# Minibinder design against a cupin domain-containing protein

The target is a cupin domain-containing protein from Candidatus Bathyarchaeota archaeon.

Target sequence: MTLDFILDLQRWGGGEPTAVGEGHKFTYEGKFYSILYTRGGLFRGNHIHPVDQHTLLMKGMGRYVFKVNGENLDHVLVEGEILDVPAGVPHIFLPEEDCLTVEWWEGDFIAEEYDFPEFTVEINKRIEEFNQKVEELKHQKK

Starting binder sequence: KKMSEEEAKELMKAFVAAFKKMRKRVKKELKESGEEEAIDEFEKNFRKEMRPFFKIFYKIFGMDDSSDEIDELLEELMQ

All structures and binding outcomes described here come from computation, and none has been measured.

## Round 1: A18L

A18, in the binder's first helix, rests against target F26. Once A18L is introduced, the binder is predicted to bind more weakly. The mutant cannot be placed reliably on the target, so its contacts are unknown. Leucine's branched, aliphatic shape may be a poor match for the surface around F26. The starting design remains the parent sequence.

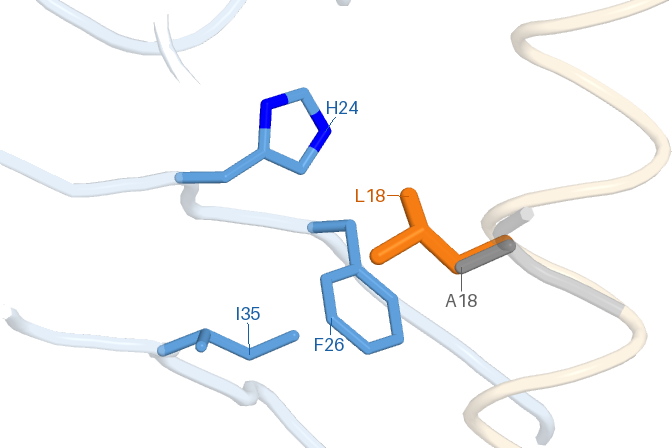
A18L near target H24, F26 and I35, with the old side chain in gray, the new one in orange and target residues in blue. The close-ups each come from a single predicted structure, whose polar contacts are dashed; a bond that most other predictions lack is treated as absent in the text.

## Round 2: E7K + V26I

Both positions lie in the first helix, where E7 grazes target I82 and V26 has no consistent contact. Computed for E7K + V26I: weaker binding to the target. No dependable bound structure emerges, and the charge reversal cannot be separated from the added methyl group. Neither mutation is kept.

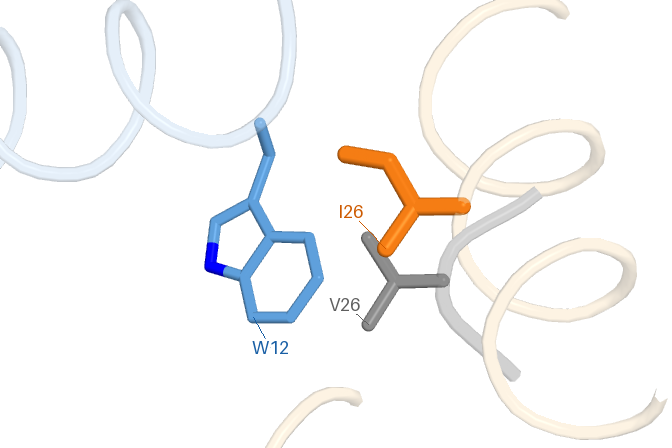
V26I shown with target W12.

## Round 3: K13W

K13, also in the first helix, lies against target Y28. As far as binding the target goes, K13W is predicted to be detrimental, and it is dropped. The binding geometry becomes uncertain. A flexible lysine can lay its carbon chain along a tyrosine while keeping its charge in water, and a rigid indole may be harder to accommodate.

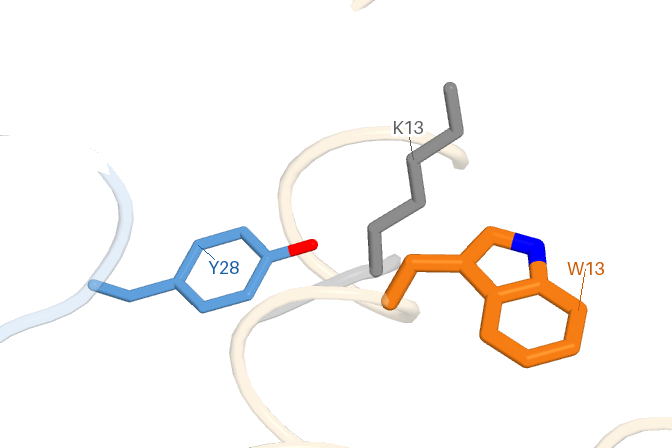
K13W shown with target Y28.

## Round 4: F46R

F46 sits in the second helix and makes no lasting contact with the target. For F46R, the model expects binding to fall, so phenylalanine stays. There is no trustworthy complex to explain the loss. One possibility is that the ring supports packing between the binder's helices, a job that a charged side chain does poorly.

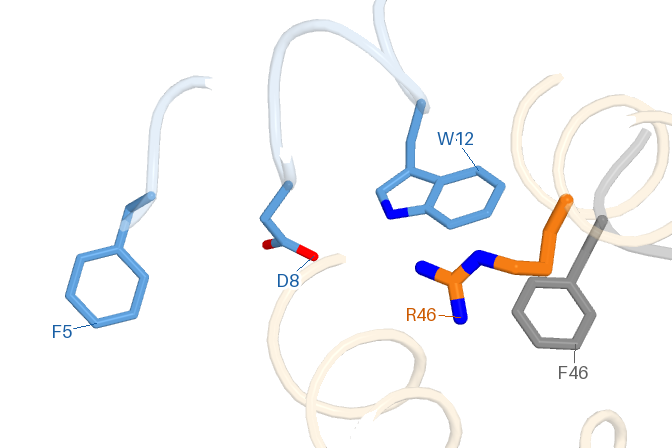
F46R shown with target F5, D8 and W12.

## Round 5: M3L + F57Y

M3, in the binder's N-terminal loop, packs against target L56 and I82, while F57 in the second helix meets target M58. M3L + F57Y may render the binder less potent at binding the target than the parent sequence, according to the prediction. The model settles on no clear arrangement. Leucine is less adaptable than methionine, and tyrosine brings a hydroxyl to a nonpolar contact, so either could be responsible. Both are discarded.

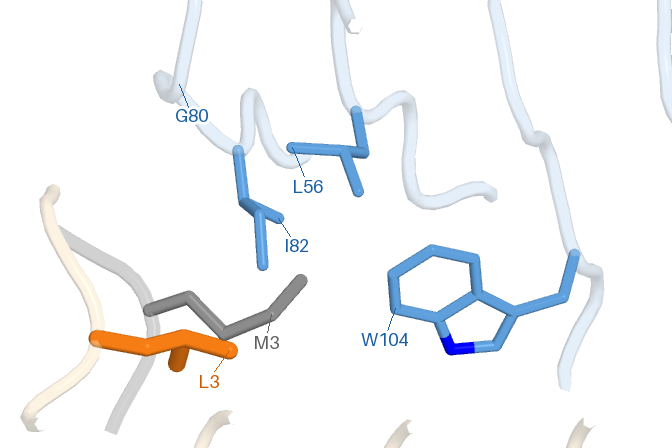
M3L shown with target L56, G80, I82 and W104.

## Round 6: A14L

A14, in the first helix, nestles among target F26, Y28 and Y33. Once A14L is introduced, the modelled binder becomes much weaker, and the mutation is rejected. Its position on the target is unresolved. The aromatic rings probably leave room for little more than a methyl group, so a longer side chain would hold the helix away.

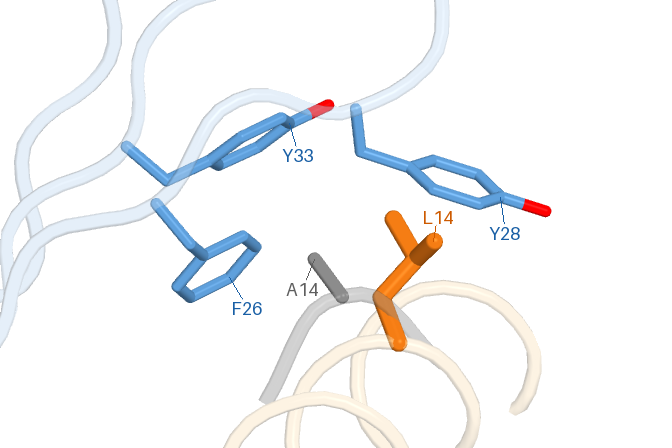
A14L shown with target F26, Y28 and Y33.

## Round 7: E7F + A18L

In the parent sequence, E7 only brushes target I82 and A18 contacts target F26. Computed for E7F + A18L: weaker binding to the target. Again the complex is too uncertain to interpret. A18L is unfavorable by itself, so this shows only that phenylalanine at position 7 does not rescue it. The parent sequence is unchanged.

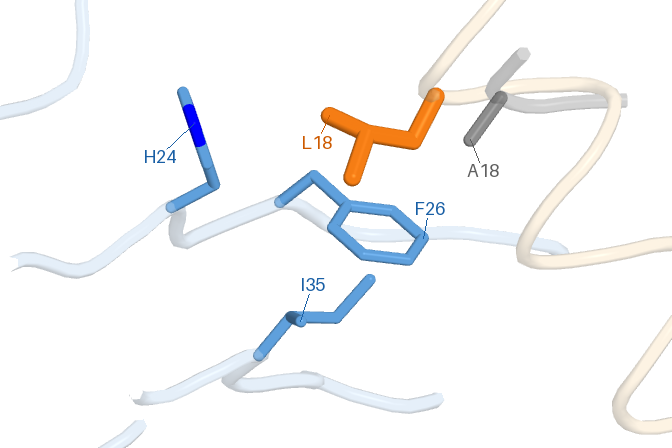
A18L shown with target H24, F26 and I35.

## Round 8: F53V

F53 reaches from the second helix to a hydrophobic patch formed by target I35, M58 and L100. As far as binding the target goes, F53V is computed to be detrimental, and it is not retained. No convincing binding mode is found. Valine is probably too short to span the patch, and its β-branching also suits a helix poorly.

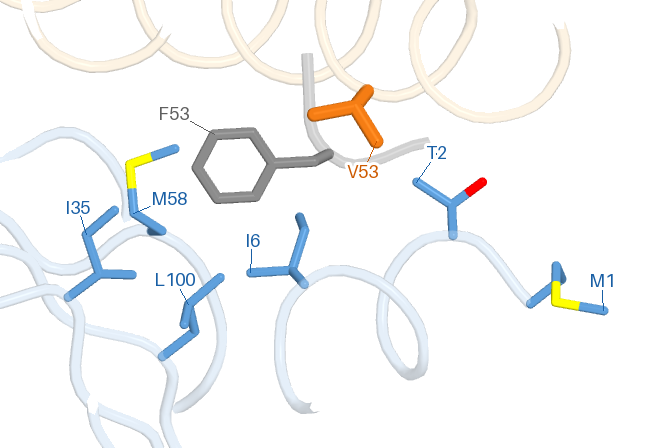
F53V shown with nearby target residues, including I35, M58 and L100.

## Round 9: E49N

E49, in the second helix, makes only glancing contact with target T2. For E49N, the model expects binding to rise. N49 packs against target F5 and hydrogen-bonds to target D8. Binder F19 also gains F5, and binder M22 gains target L9 and H24, while K13 loses Y28. A neutral amide can donate a hydrogen bond to an aspartate that glutamate would repel, which may let the target's N-terminal segment settle closer. The mutant becomes the parent sequence.

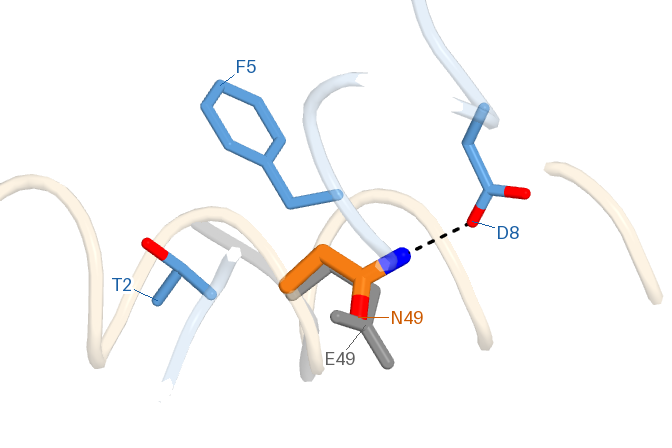
E49N shown with target T2, F5 and D8.

## Round 10: A18Y + V26I

In the new parent sequence, A18 contacts target F26, and V26 now touches target W12. A18Y + V26I is predicted to render the binder far more potent at binding the target, and both mutations are carried forward.

Y18 packs against target H24 and F26 and hydrogen-bonds to H24, while I26 contacts target G13. Binder K13 regains Y28, although F15 loses F26, F19 loses F5, and N49 loses its hydrogen bond to D8. Tyrosine offers a flat ring and a polar tip, which may explain why it suits a site where leucine does not. Neither mutation is tested alone, however, so the gain belongs to the pair.

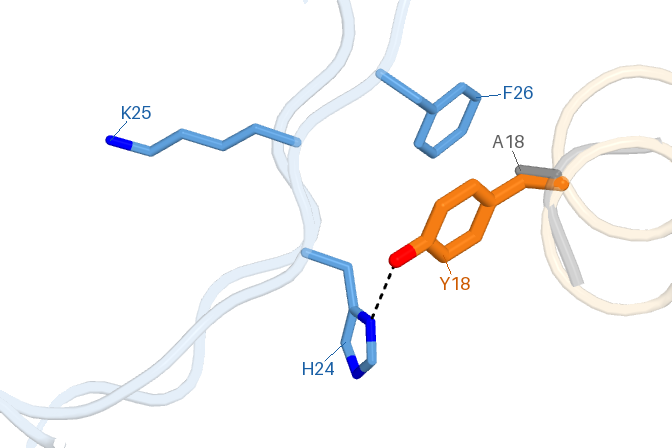
A18Y shown with target H24, K25 and F26.

## Round 11: F46Q + F53R

F46 still has no stable target contact, whereas F53 packs against target F5, I35, M58 and L100. Once F46Q + F53R is introduced, predicted binding becomes much weaker, and both mutations are rejected.

Q46 touches target W12. R53 keeps F5 and forms a salt bridge with target D8, but abandons I35, M58 and L100. Binder I56 also loses M58, and I60 loses G80. The salt bridge probably cannot repay the lost hydrophobic packing, though removing F46 may contribute too.

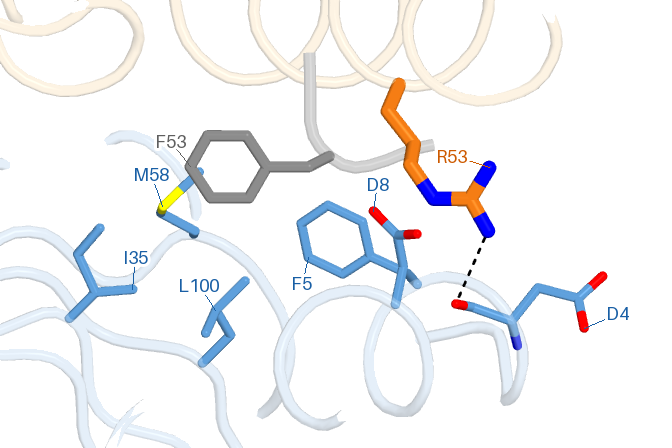
F53R shown with nearby target residues, including F5, D8, I35, M58 and L100.

## Round 12: F53L

The parent's F53 bridges target F5 and the I35, M58 and L100 patch. Computed for F53L: weaker binding to the target. L53 only skims M58 and L100. Binder F15 picks up M58, but L11 loses target W104. Together with the valine result, this suggests that hydrophobicity alone is insufficient and that the site needs the reach and breadth of a ring. F53 stays.

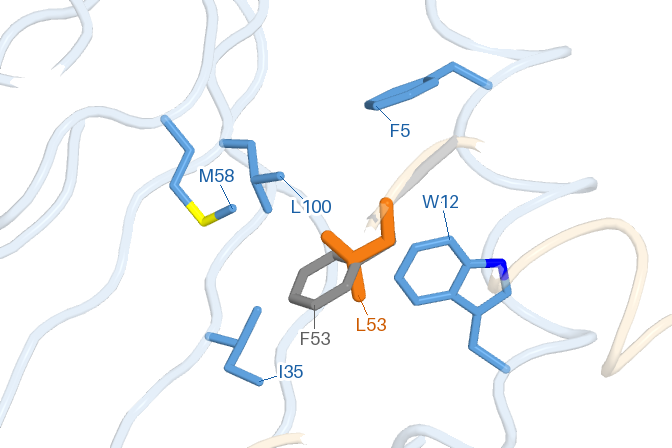
F53L shown with target F5, W12, I35, M58 and L100.

## Round 13: L11Y + E41D

L11, in the first helix, packs against target Y33 and W104, while E41 in the second helix has no regular target contact. As far as binding the target goes, L11Y + E41D is predicted to be strongly detrimental. The pair is dropped.

Y11 retains both neighbors, adds target K31 and hydrogen-bonds to W104, and D41 stays out of contact. These interactions do not explain the loss. Burying a hydroxyl could be costly, or aspartate could destabilize the helix, but neither effect is isolated.

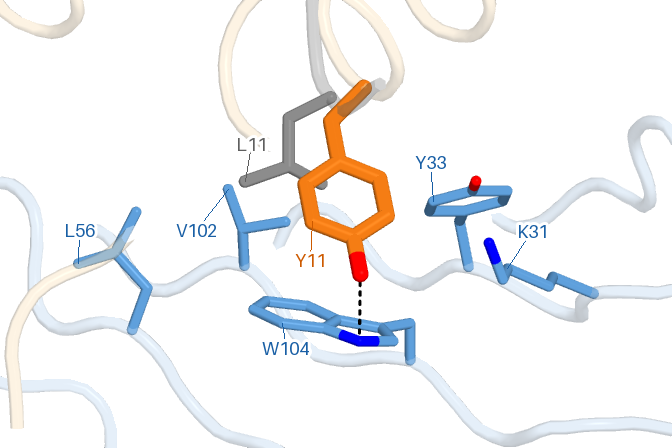
L11Y shown with target K31, Y33, L56, V102 and W104.

## Round 14: A14K

The methyl group of binder A14 is surrounded by target F26, Y28 and Y33. For A14K, the model expects binding to fall sharply, so alanine is kept.

K14 contacts Y28 and Y33 and hydrogen-bonds to Y33, but no longer meets F26. Binder K13 loses Y28 and F53 loses L100, while F15 regains F26 and N49 regains D8. Since both leucine and lysine fare badly here, size is the likely problem.

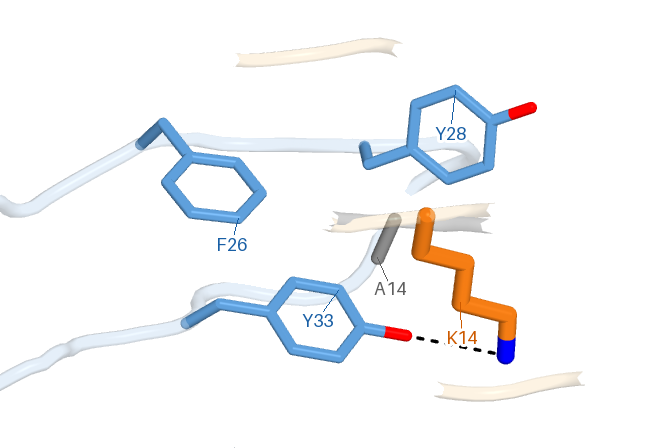
A14K shown with target F26, Y28 and Y33.

## Round 15: L11F + N49D

Binder L11 lies against target Y33 and W104, and N49 against target F5. In the prediction, L11F + N49D leaves the binder about as potent at binding the target as the parent sequence, which is retained.

F11 keeps W104 but not Y33, and D49 keeps F5. Binder F15 gains F26 and Y33, and F57 gains L56, while K1 loses its backbone hydrogen bond to target I82 and F61 loses L56. Gains and losses may cancel. A ring at position 11 appears tolerable in this pairing, as does a short acidic side chain at 49.

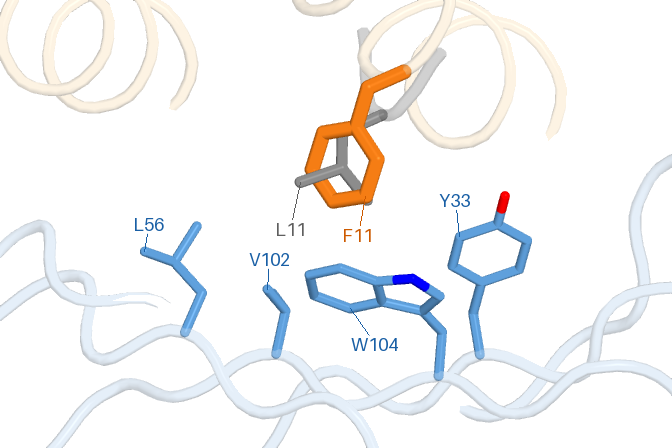
L11F shown with target Y33, L56, V102 and W104.

## Round 16: P52A + D68A

P52 lies in the second helix and D68 in the third, and neither has a persistent target contact. Once P52A + D68A is introduced, the binder is predicted to bind more tightly. This mutant becomes the parent sequence.

Neither alanine engages the target, and binder M22 and F61 lose their respective contacts with H24 and L56, so the interface does not explain the gain. Alanine favors helices more than proline or aspartate does, and it may steady the fold, particularly next to F53. The individual contributions are unknown.

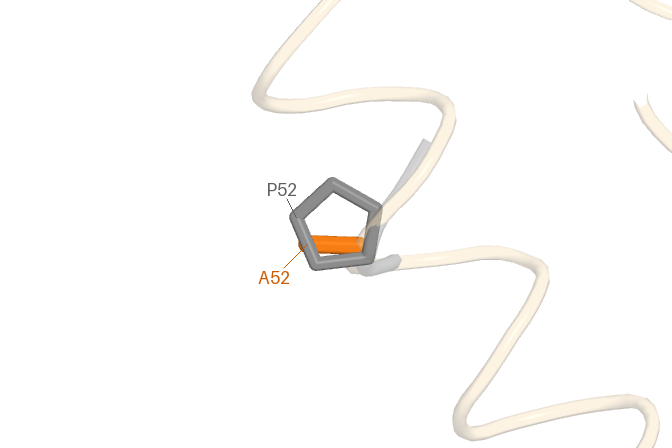
P52A, with no target residue close enough to be drawn.

## Round 17: F42K

F42, in the second helix, does not consistently touch the target. Computed for F42K: essentially unaltered binding to the target. K42 packs against target W12 and binder M22 recovers H24, but these peripheral contacts seem to add little. The mutation is not adopted.

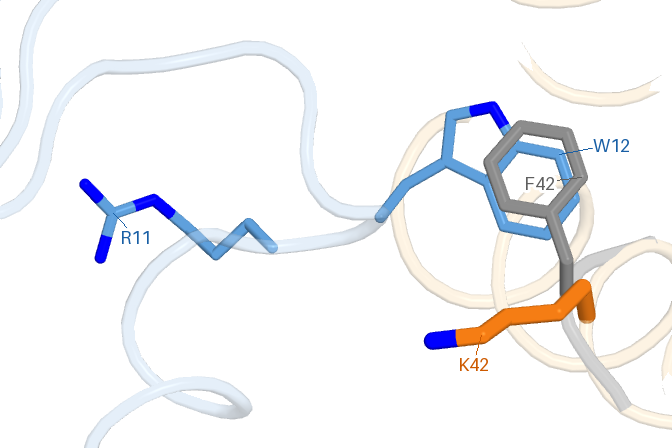
F42K shown with target R11 and W12.

## Final design and what the target favors

The best design is the one from round 16, carrying A18Y + V26I + E49N + P52A + D68A. It is predicted to bind far better than the starting design, with a confidently modelled interface.

Final binder sequence: KKMSEEEAKELMKAFVAYFKKMRKRIKKELKESGEEEAIDEFEKNFRKNMRAFFKIFYKIFGMDDSSAEIDELLEELMQ

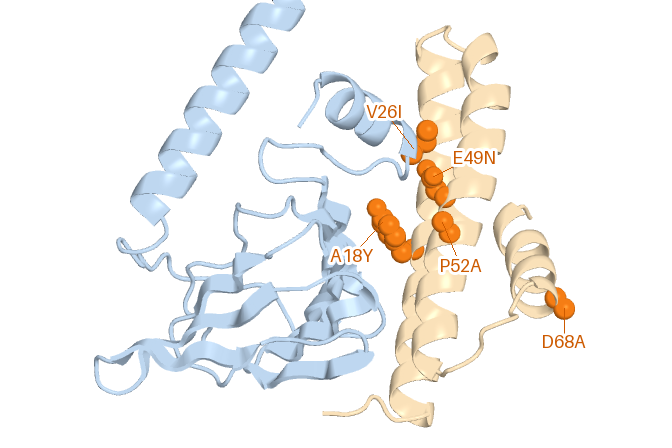
The final complex, with the target in pale blue, the binder in pale orange and side chains that differ from the start as orange spheres.

The predictions favor two helices laid against the target's largely nonpolar strands. On the first helix, position 14 needs a small side chain such as alanine to fit among target F26, Y28 and Y33. Tyrosine at 18, introduced together with isoleucine at 26, meets target F26 and hydrogen-bonds to H24. Leucine serves at 11 against target Y33 and W104, and lysine is preferred to tryptophan at 13. Binder F15 and F19, both untested, cover target I35.

On the second helix, the predictions favor phenylalanine at 53 against target I35, M58 and L100, with binder I56, F57 and I60 also packing around M58. Asparagine is preferred to glutamate at 49, although its contacts do not persist in the final model. At the binder's N-terminus, K1 forms a backbone hydrogen bond with target I82, and M3 covers L56 and I82. Away from the interface, the helix-forming alanines at 52 and 68 help as a pair.

The changes to avoid, by these predictions, are bulk at 14, leucine at 18, smaller or charged residues at 53, and arginine at 46. Extra hydrogen bonds and salt bridges are not favored when they come at the expense of close nonpolar packing.